The target is a DUF6398 domain-containing protein from Pseudomonadota, possibly a single domain of it: MPQRIPKAMAEKFAAITTLTDAFCDEKLNDEYREMIHQVVGALARKRPSPLLRGTEKVWAAGAVHAVGRINFLDDPSHVNTD

The starting binder is a nanobody: QVQLQESGGGLVQAGGSLRLSCAVSGITFSKATMYWYRQAPGKQRELVAIIYRGGWIFYADSAKGRFTISRDNTKNTVYLQMDNLKPEDTAVYYCNARVGLDQYWGQGTQVTVSS

Structure prediction before any mutation:
């Protein structure tokens, strides 16, 4: 189901997720890709959106890291320190 | 080398339709996020539509309900069907592709809508 992305944030969302898609193709999988899309989408919907500041590269790295922490919290025996 | 080639522009009366195409070579098209932008004289370039590799689509307000973006991965081509055209749609339309950090632009195709 497509996320609702505010029109003002569509370009930033697309730029960030295009970067994280490339990372997931190389290093992760489609489940992580979808989780990252949901995280970035949630940030895009904030008012004001924090995505308006900073670069897509920094946000892409942060989104990947955030999803990694969630998976660490869900499985304490699985440590990923990326 | 990467090439993005737009076609399908032209002169059309208000209320009419045009179908733009952007043929892409030199990248893995199925992994690209594809964009249509437009730039009218004296105005800044504005986003028209986005289509992700997985089929997720976004339309700018000016396009919603009148324009349809689509892609055909077997032909490495993205399309913009423009219906119910208005004089304010007059612009050069640009195709843009992104894969990871890489971004590529076409040369643009002129769309002119007469009243």
């Amino acid at each position: 189901m497509p996320q609702r992305i505010p029109k003002a944030m569509a370009e930033k969302f697309a730029a960030i997720t295009t970067l994280t898609d490339a990372f997931c193709d190389e290093k992760l999988n489609d489940e992580y890709r979808e989780m990252i899309h949901q995280v970035v989408g949630a940030l895009a919907r904030k008012r004001p959106s924090p995505l308006l500041r900073g670069t897509e590269k920094v946000w892409a790295a942060g989104a990947v890291h955030a999803v990694g922490r969630i998976n660490f919290l869900d499985d304490p025996s699985h440590v990923n320190t990326d | 080398q990467v090439q993005l080639q737009e076609s399908g522009g032209g002169l059309v009366q208000a209320g009419g339709s045009l179908r733009l195409s952007c043929a892409v070579s030199g990248i893995t098209f199925s992994k690209a996020t594809m964009y249509w932008y437009r730039q009218a004289p004296g105005k800044q370039r504005e986003l028209v539509a986005i289509i992700y590799r997985g089929g997720w689509i976004f339309y700018a307000d000016s396009a919603k309900g009148r324009f349809t973006i689509s892609r055909d991965n077997t032909k490495n081509t993205v399309y913009l069907q423009m219906d119910n055209l208005k004089p304010e749609d007059t612009a050069v339309y640009y195709c843009n592709a992104r894969v990871g950090l890489d971004q590529y632009w076409g040369q643009g195709t002129q769309v002119t809508v007469s009243s």

The site is mostly helical. Target Ala10, Phe13, Ala14 and Thr18 form a largely nonpolar patch, with Glu11 alongside, acidic Asp21 and Asp25 further along, and a loop from Pro2 to Lys7 nearby. Residues are numbered sequentially along each chain, without an antibody scheme. Every structure and outcome here is computed, and none comes from an assay. Each variant is compared with the parent, the best design so far.

What does G100D do to CDR3, where the binder's Gly100 grazes target Thr18, Leu19 and Ala22? It is predicted to weaken binding, and the variant is dropped. No reliable pose emerges; a carboxylate may be poorly suited to these uncharged neighbors.

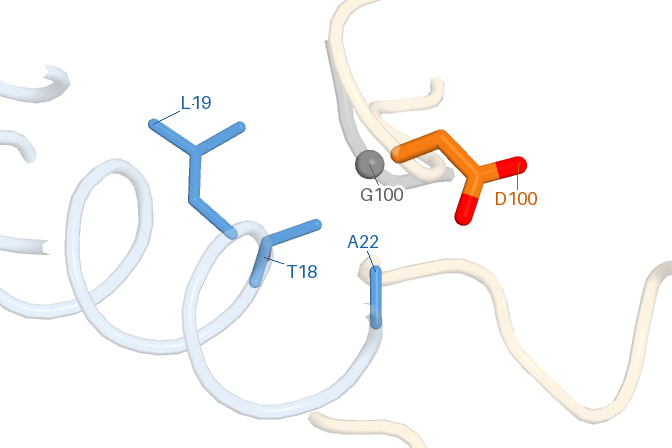
G100D beside target Thr18, Leu19 and Ala22, with the old side chain gray, the new one orange and target residues blue. These views use one predicted model apiece and draw its polar contacts as dashes; the discussion ignores those that don't recur across predictions.

How does I50L fare in CDR2, where Ile50 rests against target Ala10 and Ala14? Predicted binding is reduced, so Ile50 stays. The complex cannot be modelled confidently. Leucine has the same volume but branches further from the backbone, which suggests that shape matters here.

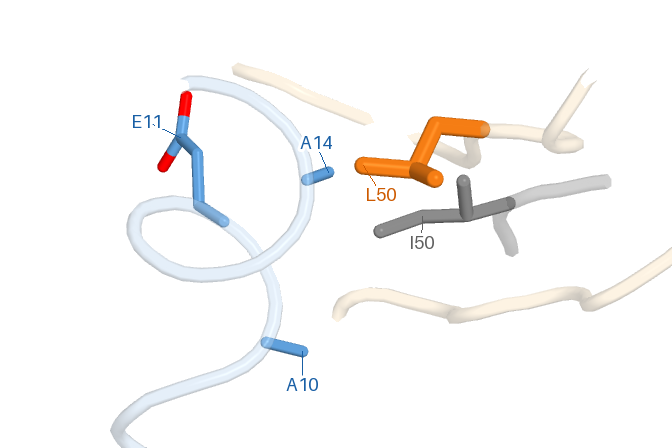
I50L with target Ala10, Glu11 and Ala14.

What happens with R53F, given that CDR2's Arg53 lies against target Asp21, forms a salt bridge with Asp25 and sits near the like-charged Arg33? The predicted effect is negative, and the parent stands. The pose becomes uncertain, plausibly because phenylalanine offers the aspartates neither charge nor hydrogen bonds.

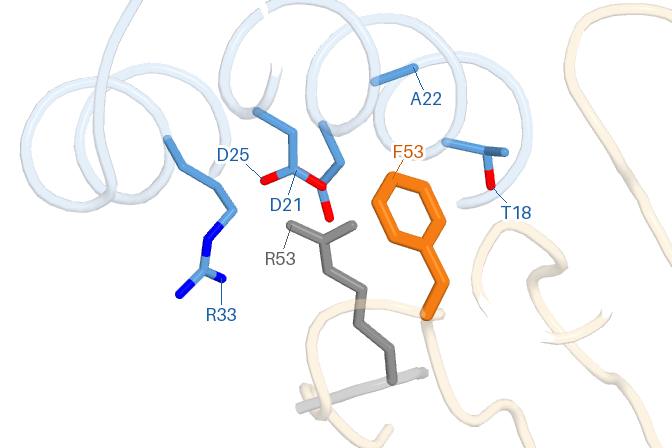
R53F among target Thr18, Asp21, Ala22, Asp25 and Arg33.

What about G100Y, at the glycine that skims target Thr18, Leu19 and Ala22? This mutation is predicted to diminish binding and is set aside, again without a dependable pose. Since both a small acid and a large aromatic do poorly, the position may lack room or need glycine's flexibility.

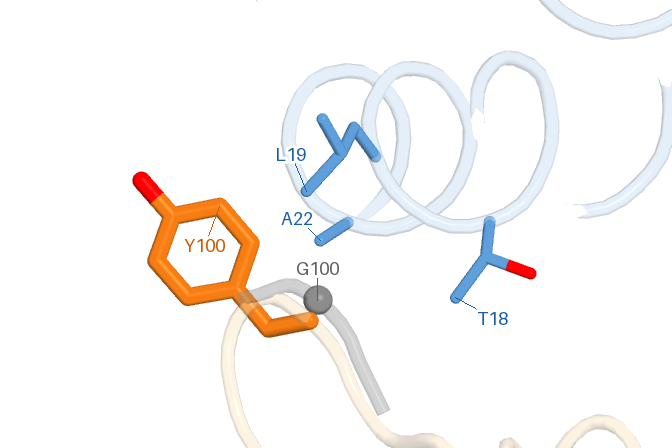
G100Y next to target Thr18, Leu19 and Ala22.

What follows from Y52V, when CDR2's Tyr52 contacts target Phe13 and Ala14 and hydrogen-bonds to the Ala14 backbone? Predicted binding is improved, and this variant becomes the parent. Val52 only brushes Ala14, but the binder's Lys31 now meets target Asp25. Removing the bulky ring may let the surrounding loops settle better against the helix.

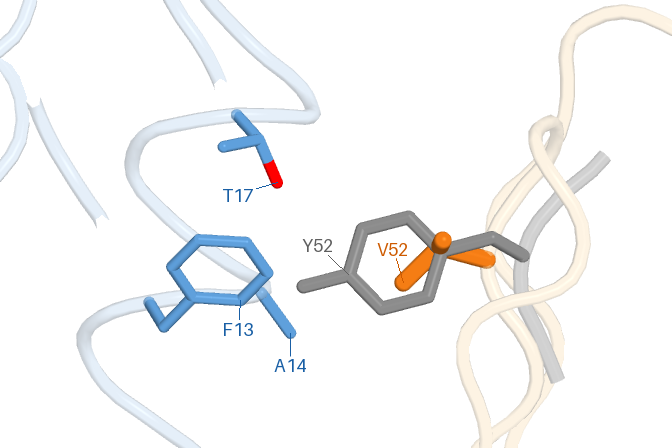
Y52V facing target Phe13, Ala14 and Thr17.

How does Y35W play out in CDR1, where Tyr35 now only lightly touches target Ala14 and Ala15? Predicted binding is essentially unchanged, so Tyr35 is retained. Trp35 leans on Glu11 and Ala14, and the binder's Thr33 gains packing against target Thr18. The added contact evidently brings no net benefit.

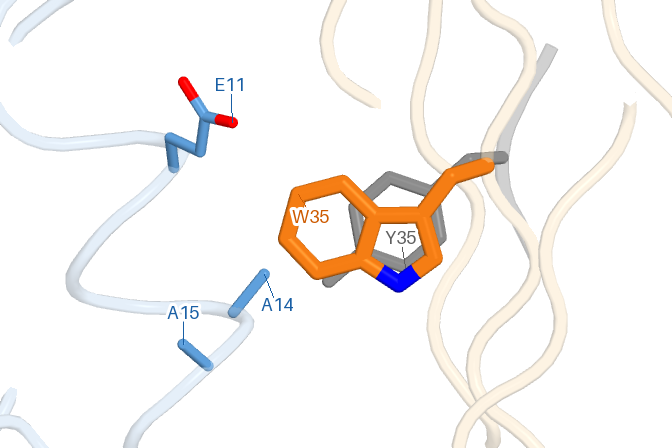
Y35W near target Glu11, Ala14 and Ala15.

What is the effect of G54S, at a CDR2 glycine with no consistent target contact? Predicted binding is much weaker, and the mutation is discarded. Ser54 grazes target Arg33 and His37, while the binder's Lys31 loses its packing on Asp25. The loop may need a backbone conformation that glycine adopts most easily.

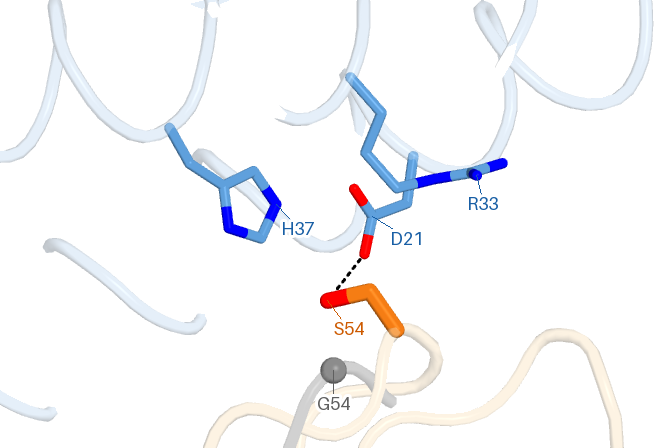
G54S with target Asp21, Arg33 and His37.

Where does I50V lead, with Ile50 sitting against target Glu11 and Ala14 in this parent? It is predicted to weaken binding sharply, and the parent is kept. Val50 scarcely reaches Ala14, although the binder's Tyr35 and Val52 both move into contact with that residue. Valine keeps isoleucine's branching but is probably too short to fill the space.

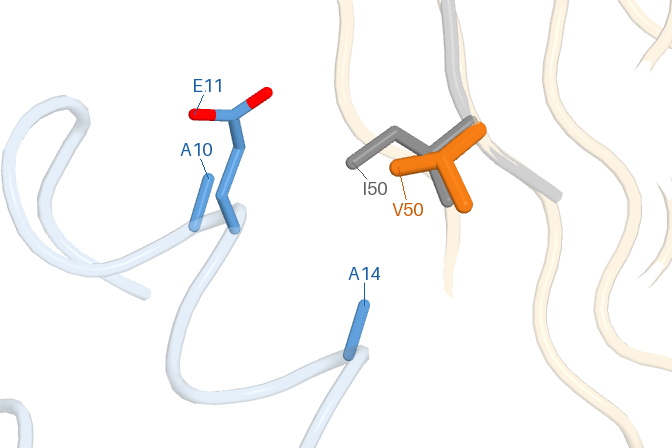
I50V opposite target Ala10, Glu11 and Ala14.

What comes of F58M, where CDR2's Phe58 covers target Lys7 and Ala10? Predicted binding is weaker, so Phe58 remains. Met58 contacts only Ala10, the binder's Asp61 stops packing on target Lys7, and its Lys64 comes close to that same positive charge. A flat ring likely supports the Lys7 side chain better than a flexible chain does.

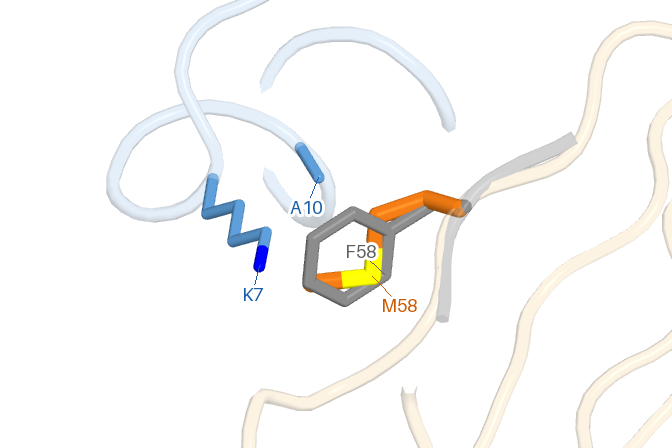
F58M beside target Lys7 and Ala10.

How does the design respond to V99N, given that CDR3's Val99 makes only glancing contact with target Thr18? The mutation is predicted to diminish binding and is not kept. Asn99 touches Thr18 just as lightly, so the contacts do not explain the difference.

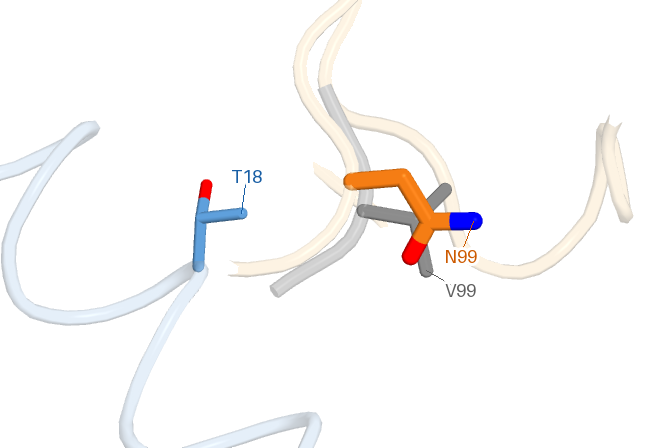
V99N near target Thr18.

What does I50H do at the isoleucine lying against target Glu11 and Ala14? Predicted binding is greatly reduced, and Ile50 stays. No trustworthy pose is found. With leucine, valine and histidine all doing worse, this spot seems to call for isoleucine's particular nonpolar shape.

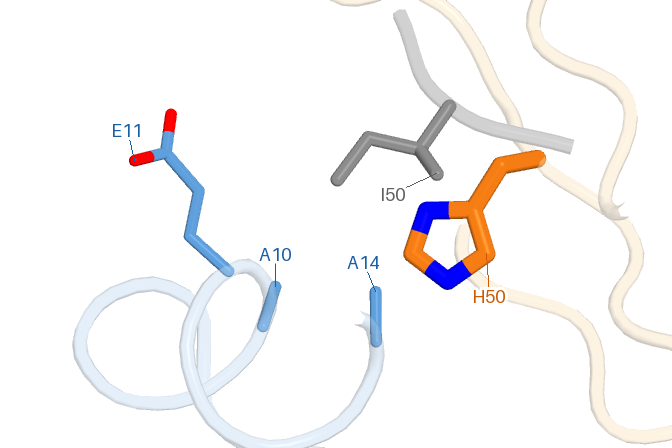
I50H with target Ala10, Glu11 and Ala14.

How does R53K turn out, when Arg53 runs along target Asp21 and Arg33 and pairs with Asp25? The predicted effect is strongly negative, leaving the parent in place. The binder has no well-defined pose even though the charge is preserved. Arginine's flat guanidinium group, which donates hydrogen bonds in several directions, probably matters beyond its charge.

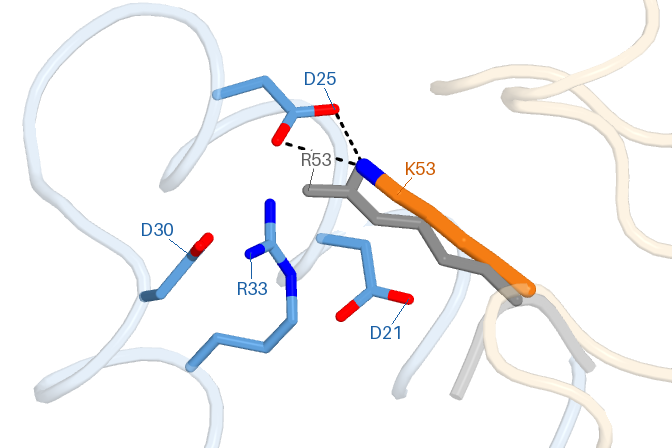
R53K among target Asp21, Asp25, Asp30 and Arg33.

What happens with Y59D, at a CDR2 tyrosine that makes no lasting target contact? It is predicted to boost binding and joins Y52V in the new parent. Asp59 forms a salt bridge with target Arg4, a likely source of the gain. The binder's Tyr35 and Val52 also settle onto Ala14, and Val52 onto Phe13. In exchange, its Lys31 loses a salt bridge with Asp25, Trp56 leaves Ala10, and Leu101 leaves Lys57.

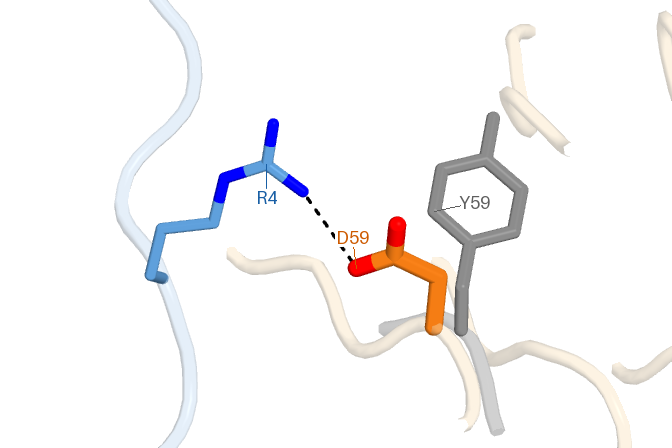
Y59D and target Arg4.

What does T33G mean for CDR1, where Thr33 hydrogen-bonds to target Thr18? Predicted binding is far weaker, so Thr33 is retained. Gly33 has no stable target contact, and the binder's Val52 comes away from Phe13. Its Tyr37 gains a hydrogen bond to target Glu11, which apparently cannot replace the anchor at Thr18.

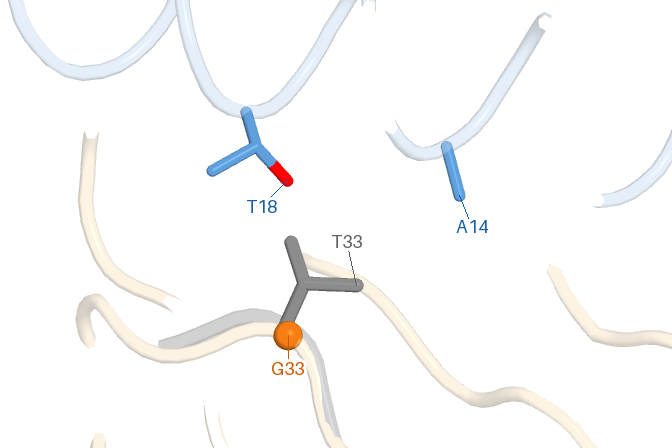
T33G with target Ala14 and Thr18.

How does R53N fare, now that Arg53 lies against target Asp21 and Arg33, pairs with Asp25 and Asp30, and hydrogen-bonds through its backbone to His37? Predicted binding is reduced, and the variant is dropped. Asn53 merely skims Asp21, Arg33 and His37, and the binder's Ile50 loses contact with Glu11. Like phenylalanine and lysine, asparagine seems unable to match arginine's combination of reach, charge and hydrogen bonding.

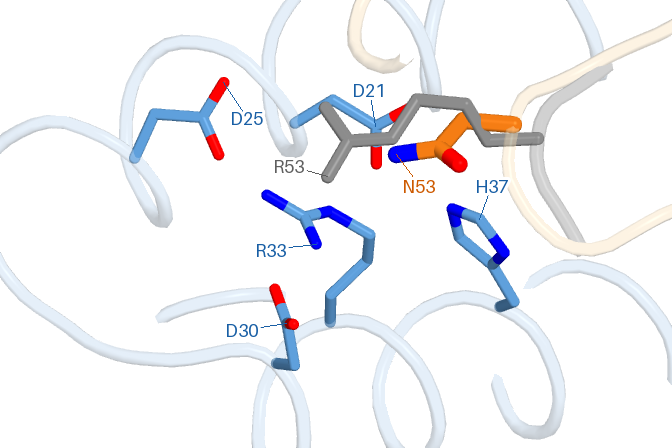
R53N among target Asp21, Asp25, Asp30, Arg33 and His37.

What follows from F58Y, with Phe58 resting on target Ile5, Lys7 and Ala10? The mutation is predicted to strengthen binding and is carried into the parent. Tyr58 contacts the same residues, consistent with a preference for an aromatic ring. The contacts do not reveal what the hydroxyl adds.

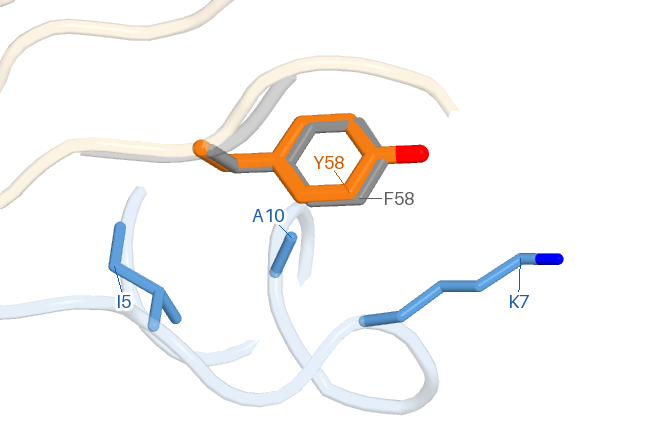
F58Y facing target Ile5, Lys7 and Ala10.

What is the effect of G54Q, where Gly54 now brushes target Gln3 and Arg33? Predicted binding is weaker, so the glycine stays. Gln54 grazes target Glu34, and the binder's neighboring Arg53 loses its salt bridge with Asp30. As with serine, adding a side chain may disturb the loop's conformation.

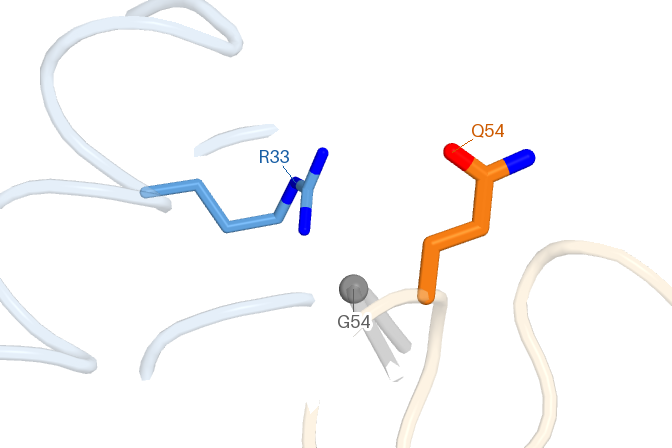
G54Q near target Arg33.

The best design is Y52V+F58Y+Y59D, with a confidently modelled interface and much stronger predicted binding than the start: QVQLQESGGGLVQAGGSLRLSCAVSGITFSKATMYWYRQAPGKQRELVAIIVRGGWIYDADSAKGRFTISRDNTKNTVYLQMDNLKPEDTAVYYCNARVGLDQYWGQGTQVTVSS

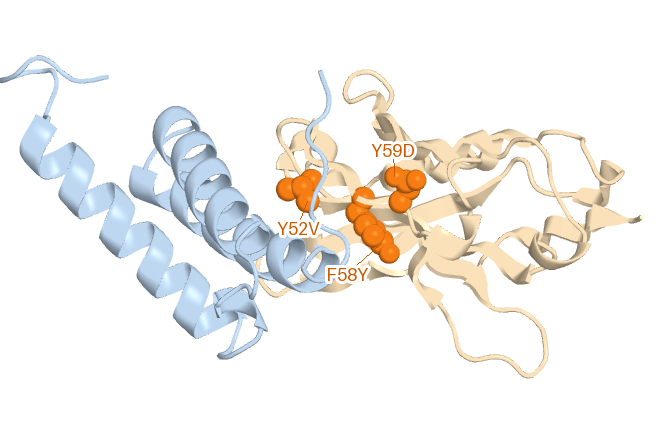
The final complex, with the target pale blue, the binder pale orange and side chains that differ from the start as orange spheres.

The predictions favor an interface carried mainly by CDR2. Over target Ala10, Phe13 and Ala14, they favor a close nonpolar fit, with isoleucine at binder position 50 and a compact valine at 52. The acidic cluster of target Asp21, Asp25 and Asp30 suits arginine at 53, and target Thr18 suits a hydrogen-bonding threonine at 33.

Along the target's N-terminal loop, the predictions favor an aromatic at binder position 58, with tyrosine the best tried, and aspartate at 59 opposite target Arg4. The binder's Trp56 packs between this loop and the helices, Gly55 and Ile57 make backbone hydrogen bonds to the loop, and Asp61 pairs with target Lys7, though none of these is tested by mutation.

The predictions argue against replacing the binder's Ile50 or Arg53, even conservatively, adding side chains at Gly54 or Gly100, removing the Thr33 side chain or the ring at 58, and putting asparagine at 99. Enlarging Tyr35 to tryptophan offers no predicted advantage.